The starting design is a helical minibinder of 88 residues, and its target is a TNase-like domain-containing protein from Betaproteobacteria.

Target: MKHSFRKAVTLYATLLFAFGLAAPGLAQQRAATGPVTGVSDGDTFYMVIDGERVRLRLAQIDAPEKAQPFGRRAEQSLRDLIGKRKVTVTWAQADQYGRPVVQVEADGLNINAEQVRRGFAWAWPRYVTDPRLFDLQAEARAERRGLWADPNPVEPWVWRQVQKNRPR

Starting binder: MQEEEDEENYRELLSLIARYRAAEGDEEERSKILLAGARLIAEILNENGTKNPRVLEAMRELIAVLKGAEESSFRALGRELLRKLERR

Folding the sequences together gives this model.
């Protein structure tokens, strides 16, 4: 195990999931614990952080869009995992919409990984920091879980691009 | 402009492959190289891809490196990237 790369500056062992196997940098890691107040889709939810309702995006994964096949089931899966619960989130960055891009833990469970393991999100190669998500995806595919019941599922990032370019 | 981007991508892919081979015995460094390679391949494929045969061959070579990696998670990542490349 590569414990020698943990610096005293970054104190949380669980933060390795947020950064994957990368050596500690100068990036500041933030964490918050608070109640979930809504689930928007399979990779987007709301929680209260410091008295404010914040919209958050699950890191490293991409769930089917609401209008995409399995989108409603992916949303329900996330709701089952975190709805009406307190969760702990960790992040170092926000996306272009200002959403913290988070690793989520609830009751000791890695929620980002669980969405992939259940077949309700794709591990996203462009943003991979923890390649173990691809073992979980391979497992879900082999067992035809969730979205993998479709032999030719479409990646949500491809779906979004096709929807933007649809002729009228 | 696409030829300049293809040339940069080609050089970076080759550099990653060479650095991977040079890092034999250093699994931490090899893991960093594989992650960087996977992200680059995914970026190239996501942004309209490329038809440049040198870039395509370099991507295939790095994917083969991933599929031969010691850790199963890198092998799984390599198979996912190959699937994406072949679906183009």

The binder rests on two helices. On helix 2, Leu35, Arg39 and Ala42 lie along the target loop around Pro125, Arg126 and Val128. Helix 4 covers target Pro131 and Phe134, with polar links to Asp135, Gln137, Arg141 and Glu155. All structures and effects on binding here are computed predictions, not measurements.

## Variant 1

Problem: What does p.Glu27Pro + p.Glu28Arg + p.Ala42Tyr + p.Phe74Leu do? Ala42 touches target Pro125 and Arg126, Phe74 touches target Pro131, and neither glutamate has a steady contact.

Solution: The modelled interface deteriorates sharply, with no reliable pose. Tyrosine may crowd the target loop, and proline may disturb helix 2.

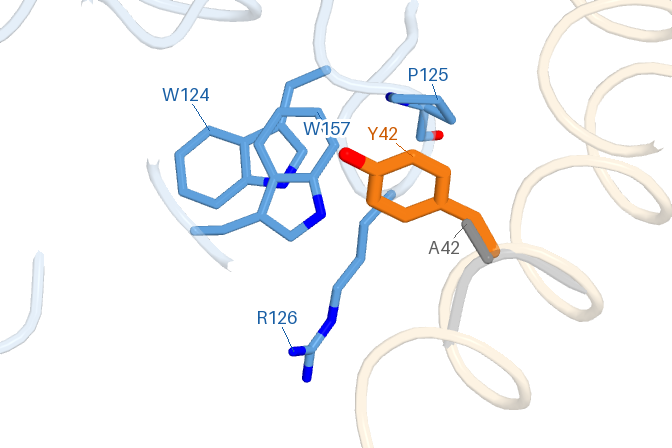
p.Ala42Tyr near target Trp124, Pro125, Arg126 and Trp157, with old side chains gray, new ones orange and target residues blue. In every panel, a dashed line is a polar contact in that particular model; the description keeps to bonds found in a majority of the models.

## Variant 2

Problem: How does p.Glu28Asp + p.Ala42Leu + p.Leu81Pro fare? Ala42 sits against the target loop, Leu81 grazes target Pro125, and Glu28 is free.

Solution: No dependable pose emerges, a severe deterioration. Proline, lacking a backbone NH, could break helix 4, obscuring any effect of Leu42.

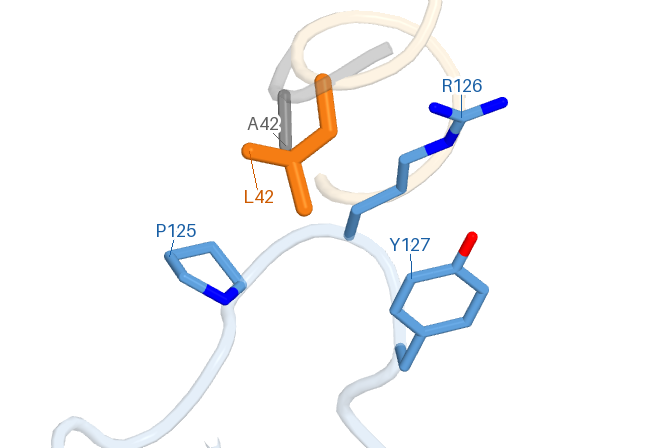
p.Ala42Leu near target Pro125, Arg126 and Tyr127.

## Variant 3

Problem: What follows from p.Glu28Lys + p.Ser31Val + p.Phe74Tyr + p.Ala76Gly? Only Phe74 and Ala76 hold contacts, with target Pro131 and Phe134 respectively.

Solution: The modelled interface deteriorates badly and the binder's placement becomes uncertain. Glycine may both loosen the helix and uncover target Phe134.

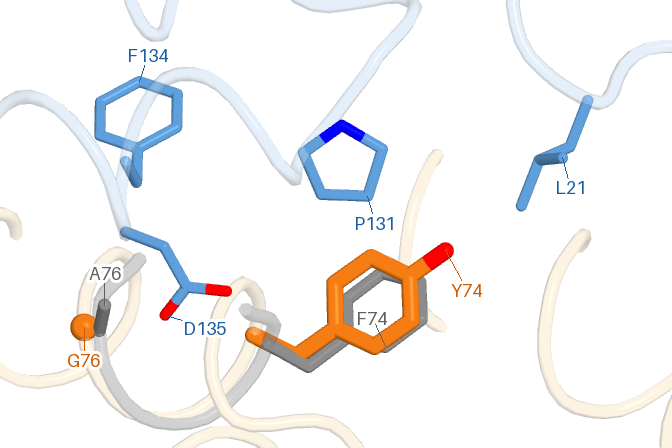
p.Phe74Tyr + p.Ala76Gly near target Pro131, Phe134 and Asp135.

## Variant 4

Problem: What about p.Glu43Arg + p.Ser72Asn + p.Ala76Lys + p.Lys84Leu? Glu43 and Lys84 brush target Arg126 and Trp157, Ser72 hydrogen-bonds to target Asp135, and Ala76 meets target Phe134.

Solution: A steep deterioration leaves no trustworthy pose. Arg43 might repel target Arg126, while Lys76 may fit poorly in alanine's place.

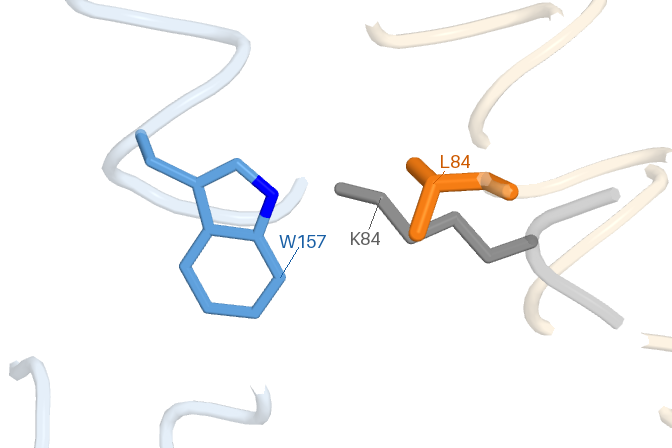
p.Lys84Leu near target Trp157.

## Variant 5

Problem: Where does p.Glu28Ala + p.Ala42Tyr + p.Gly49Val + p.Leu77Ala lead? Ala42 adjoins the target loop and Leu77 rests on target Phe134; the others make no lasting contact.

Solution: The modelled interface deteriorates greatly, without a clear docking position. Shortening Leu77 probably sacrifices hydrophobic packing, though Tyr42 is also suspect.

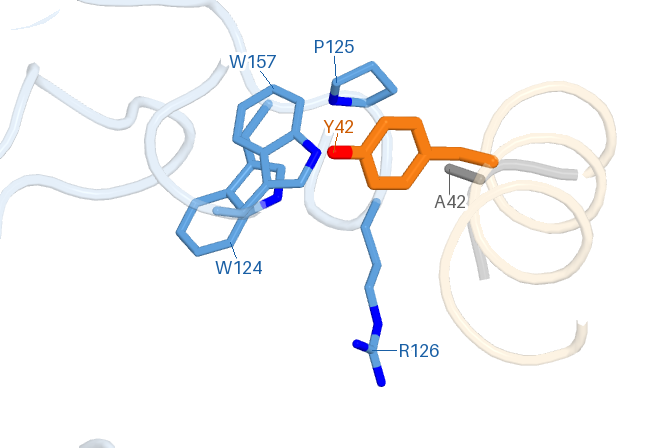
p.Ala42Tyr beside target Trp124, Pro125, Arg126 and Trp157.

## Variant 6

Problem: What happens with p.Lys32Met + p.Ala76Pro + p.Leu77Val? Ala76 and Leu77 share target Phe134, while Lys32 has no steady partner.

Solution: The pose becomes unreliable, a major deterioration. Proline and beta-branched valine both suit helices poorly and may distort this stretch.

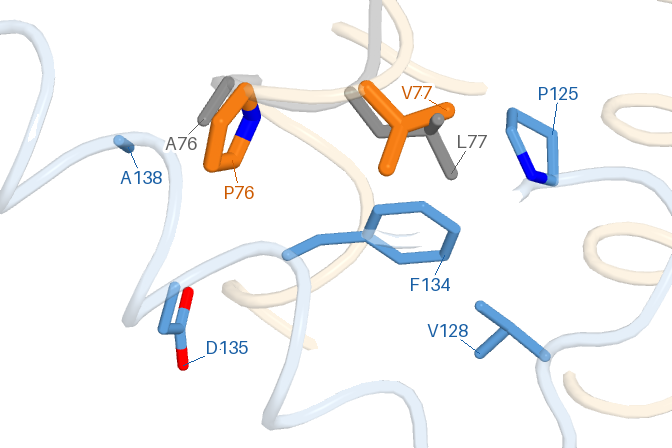
p.Ala76Pro + p.Leu77Val near target Val128, Phe134 and Asp135.

## Variant 7

Problem: How does p.Glu28Gln + p.Leu77Val + p.Lys84Leu compare? Leu77 contacts target Phe134, Lys84 skims target Trp157, and Glu28 is unengaged.

Solution: Even without proline, the modelled interface deteriorates heavily and no pose is convincing. Valine may be too short, although Leu84 could share the blame.

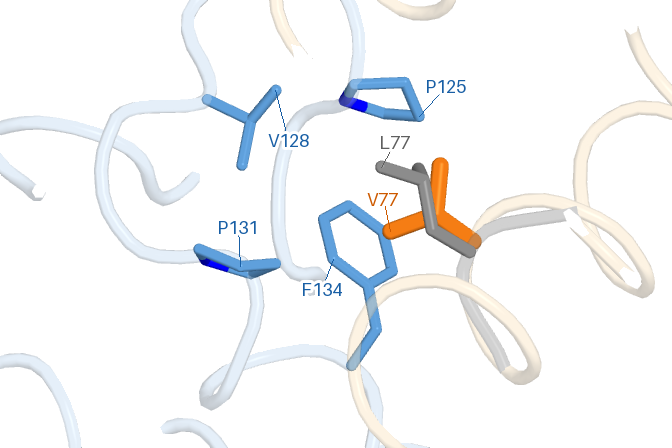
p.Leu77Val near target Pro125, Val128, Pro131 and Phe134.

## Variant 8

Problem: What comes of p.Lys32Gln + p.Ser72Tyr + p.Phe74Trp? Ser72 bonds to target Asp135, Phe74 leans on target Pro131, and Lys32 is free.

Solution: The modelled interface deteriorates drastically, and the binder docks differently. Tyr72 meets target Glu52, Val54 and Pro100; Trp74 lies against target Tyr97 and Gly98, hydrogen-bonding to the former's backbone. The larger rings may not fit the original site.

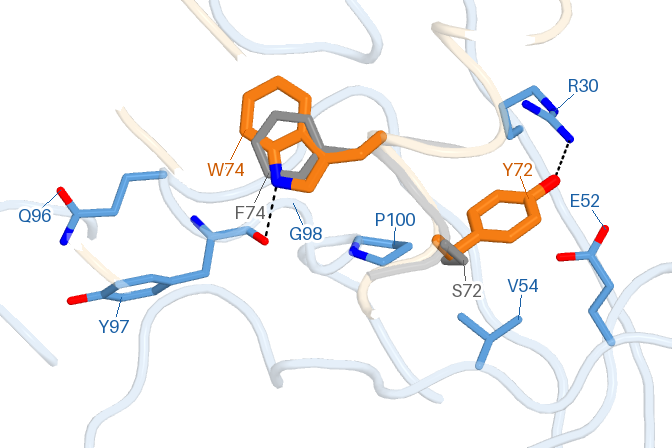
p.Ser72Tyr + p.Phe74Trp with target Glu52, Val54, Tyr97, Gly98 and Pro100.

## Variant 9

Problem: What does p.Ala38Gly + p.Asn48Ile + p.Leu77Phe bring? Of these, only Leu77 has a steady contact, with target Phe134.

Solution: The modelled interface improves, and this becomes the parent. Phe77 keeps target Phe134 and also reaches Pro125 and Val128. Its ring plausibly fills the hydrophobic space between the target's loop and helix, though the accompanying edits may contribute.

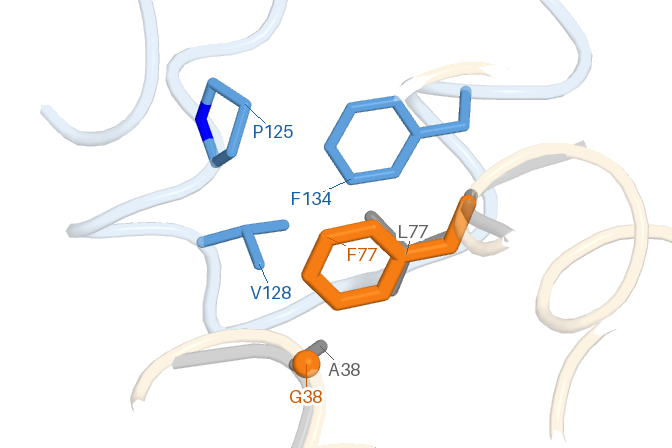
p.Leu77Phe + p.Ala38Gly near target Pro125, Val128 and Phe134.

## Variant 10

Problem: What is the effect of p.Glu5Leu + p.Leu14Arg + p.Gly49Lys + p.Gly68Ala? None of these residues steadily touches the target.

Solution: The modelled interface improves, so all four edits carry forward. The new residues make no steady contacts either, but binder Glu47 now meets target Arg126. Ala68 may firm up helix 3; the contacts alone offer little explanation.

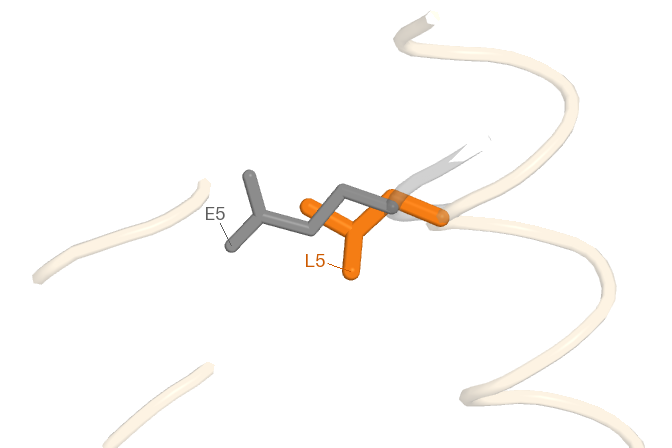
p.Glu5Leu, with no target residue close enough to draw.

## Variant 11

Problem: How does p.Asn46Ala + p.Ser73Val + p.Glu80Pro turn out? Asn46 grazes target Trp157 and Gln161. Ser73 touches target Pro131 and Arg132, its backbone bonding to Asp135. Glu80 engages target Phe134, Gln137 and Arg141, near the like-charged Glu155.

Solution: A large deterioration leaves the pose unresolved. Proline cannot replace Glu80's hydrogen bond to target Gln137 or salt bridge to Arg141, and probably bends the helix.

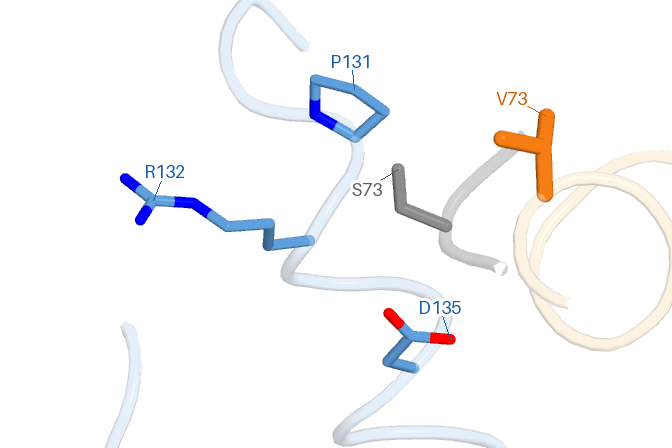
p.Ser73Val near target Pro131, Arg132 and Asp135.

## Variant 12

Problem: What results from p.Met1Asn + p.Ala42Gly + p.Thr50Ser + p.Lys84Ser? Ala42 touches target Pro125 and Arg126; Lys84 now meets target Pro125 and salt-bridges to Glu155. The others are unengaged.

Solution: The modelled interface improves, giving a new parent. Gly42 and Ser84 only skim the target, but binder Arg39 gains a hydrogen bond to target Tyr127's backbone, Glu43 meets target Arg126, and Leu81 settles on target Pro125. Smaller side chains may let their neighbours approach more closely.

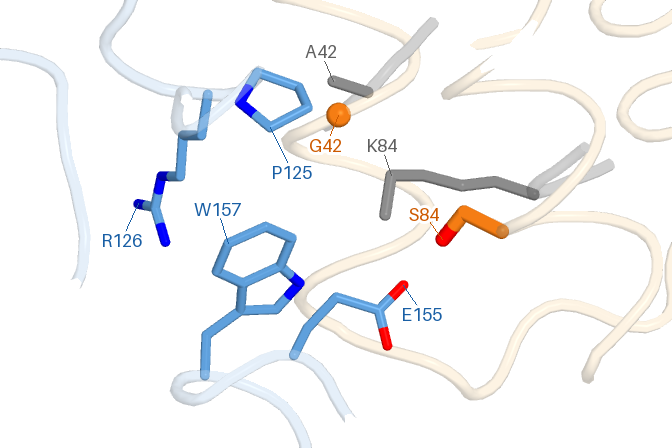
p.Lys84Ser + p.Ala42Gly near target Pro125, Arg126, Glu155 and Trp157.

## Variant 13

Problem: What about p.Glu28Ala + p.Ser73Thr + p.Ala76Gly + p.Phe77Trp? Ser73, Ala76 and Phe77 together cover target Pro125, Val128, Pro131, Arg132 and Phe134; Glu28 is free.

Solution: The modelled interface deteriorates severely, with no credible pose. Tryptophan may overfill the space phenylalanine occupies, but Thr73 and Gly76 could also matter.

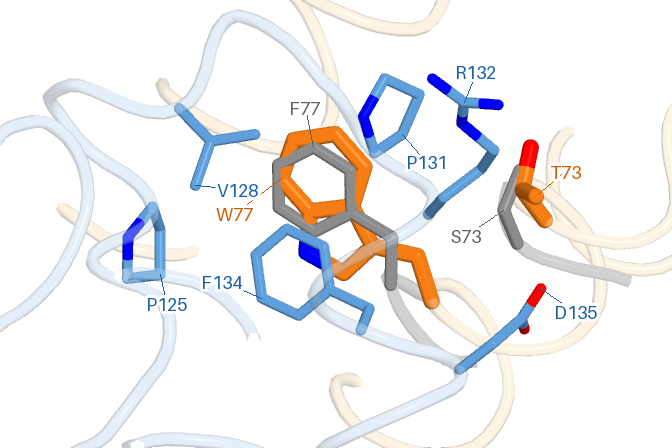
p.Ser73Thr + p.Phe77Trp near target Val128, Pro131, Phe134 and Asp135.

## Variant 14

Problem: How does p.Glu28Ile + p.Lys32Arg + p.Ala76Ile perform? Only Ala76 holds a contact, with target Phe134.

Solution: The modelled interface deteriorates substantially. Ile76 touches target Phe134 and Asp135. That aspartate loses its hydrogen bonds to binder Ser72 and the Ser73 backbone, bonding to the Ser73 side chain instead. Extra bulk likely disturbs this polar network.

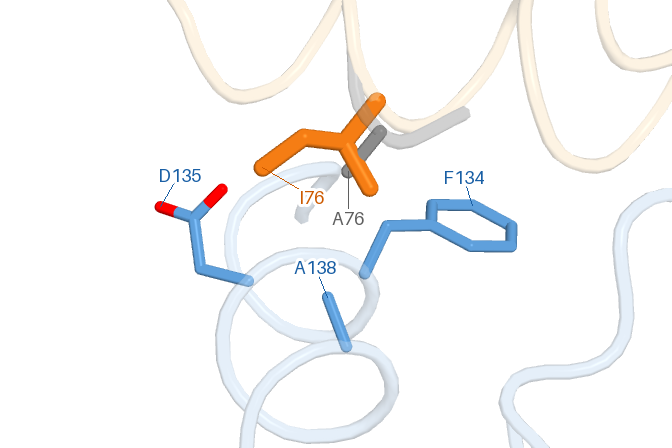
p.Ala76Ile near target Phe134, Asp135 and Ala138.

## Variant 15

Problem: What follows from p.Gly38Gln + p.Arg39Leu + p.Ser72Arg + p.Ala76Lys? Gly38 brushes target Pro125, and Arg39 bonds to the backbone of target Tyr127 and Val128. Ser72 and Ala76 engage target Asp135 and Phe134.

Solution: No secure pose remains, a sharp deterioration. Leucine's side chain cannot donate arginine's hydrogen bonds, and the other edits may crowd the interface.

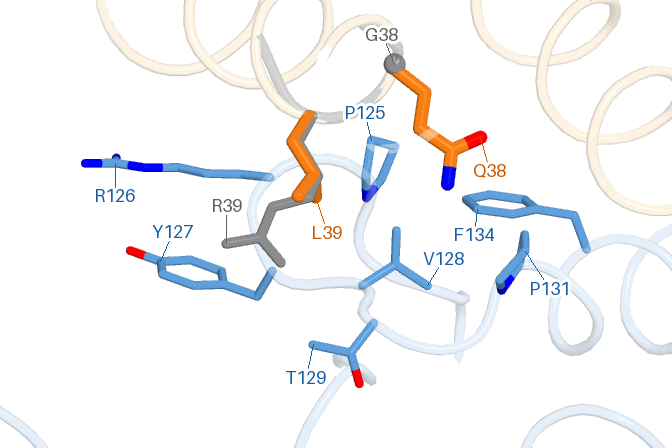
p.Arg39Leu + p.Gly38Gln near target Pro125, Tyr127 and Val128.

## Variant 16

Problem: What does p.Lys32Tyr + p.Asn46Gln + p.Ile48His do? Only Asn46 is engaged, resting on target Trp157 with its backbone bonded to target Gln161.

Solution: The modelled interface holds about steady, and the parent stays. Gln46 keeps target Trp157 and trades the Gln161 bond for packing and a hydrogen bond with Trp124. Binder Ser84 also bonds to target Glu155. Gains and losses may simply cancel.

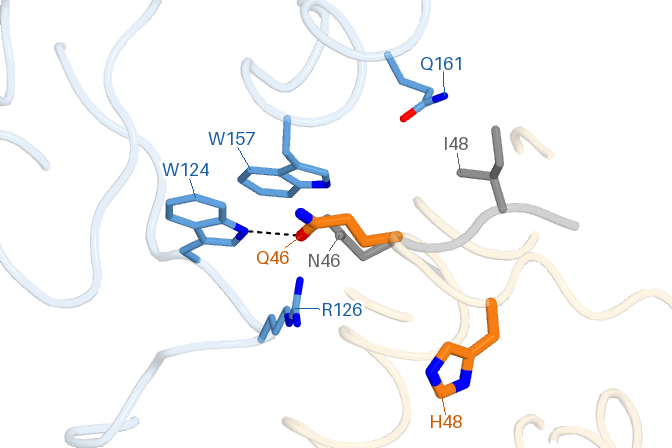
p.Asn46Gln + p.Ile48His near target Trp124, Trp157 and Gln161.

## Variant 17

Problem: Where does p.Glu29His + p.Ser73Gly + p.Phe74His + p.Arg83Val lead? Ser73 and Phe74 share target Pro131, Arg83 lies against the like-charged target Arg141, and Glu29 is free.

Solution: The modelled interface deteriorates greatly and the pose shifts. His74 retains target Pro131, but Gly73 keeps only its backbone bond to target Asp135, and Val83 has no steady contact. Binder Arg39 slides toward target Arg126, which forms a salt bridge with binder Glu43. Lost packing may outweigh the relief of charge repulsion.

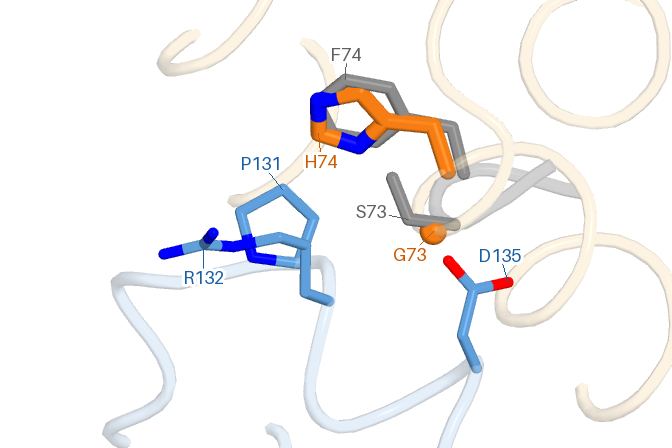
p.Ser73Gly + p.Phe74His near target Pro131, Arg132 and Asp135.

## Variant 18

Problem: What happens with p.Lys32Leu + p.Gly42Tyr + p.Glu43Tyr + p.Ser72Lys? Gly42 skims the target loop, Glu43 touches target Arg126, Ser72 bonds to target Asp135, and Lys32 is free.

Solution: A large deterioration comes with a shifted pose. Tyr42 bonds to target Trp124 and meets Pro125, Arg126 and Trp157; Tyr43 reaches target Phe19, and Lys72 salt-bridges to target Asp135. Yet binder Arg39, Ser73 and Leu81 lose their links to target Tyr127, Asp135 and Pro125, suggesting that the added bulk displaces the binder.

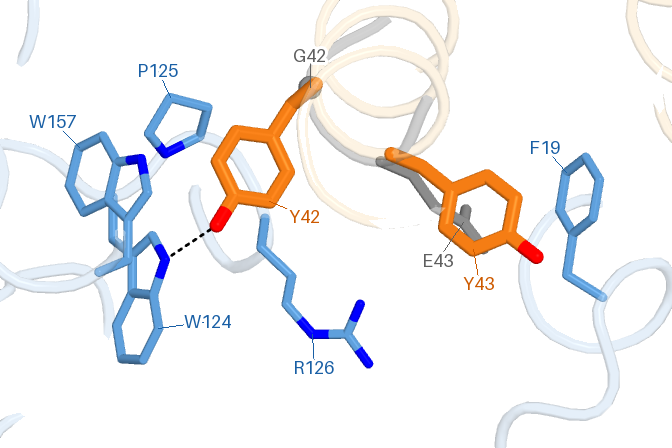
p.Gly42Tyr + p.Glu43Tyr near target Phe19, Trp124, Pro125, Arg126 and Trp157.

## What this target wants

The best design is variant 12, which includes the edits of variants 9 and 10. Its modelled interface is confident and greatly improved over the start.

Final binder: NQEELDEENYRELRSLIARYRAAEGDEEERSKILLAGGRLIGEILNEIKSKNPRVLEAMRELIAVLKAAEESSFRAFGRELLRSLERR

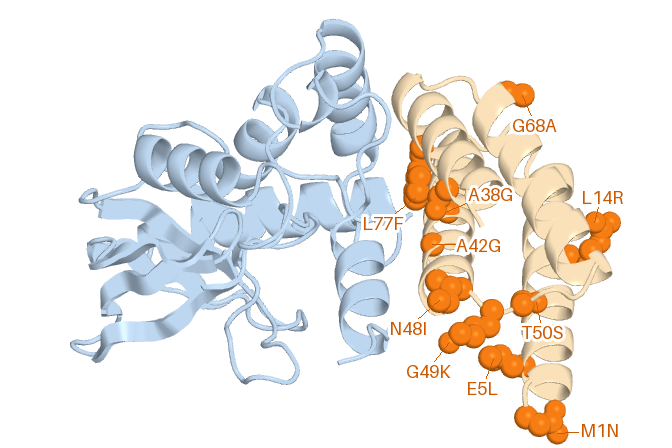
The final complex, with the target pale blue, the binder pale orange and side chains that differ from the start as orange spheres.

Because edits came in groups, each residue's role remains an inference. The predictions favor a hydrophobic centre, with binder Phe77 spanning target Pro125, Val128 and Phe134, supported by binder Leu35, Phe74 and Leu81. Around it they favor small side chains: Gly42 beside the target loop, Ala76 against target Phe134, and Ser72 and Ser73 at target Asp135.

The favored polar contacts join binder Arg39 to the target loop's backbone, binder Glu43 and Glu47 to target Arg126, binder Glu80 to target Gln137 and Arg141, and binder Arg87 to target Glu155. At binder position 46, either asparagine or glutamine appears acceptable against target Trp157.

The predictions disfavor proline in the contacting helices, bulk at binder positions 42, 72 and 76, and alanine, valine or tryptophan at 77. New contacts appear to be worth little when they pull the binder off its established ones.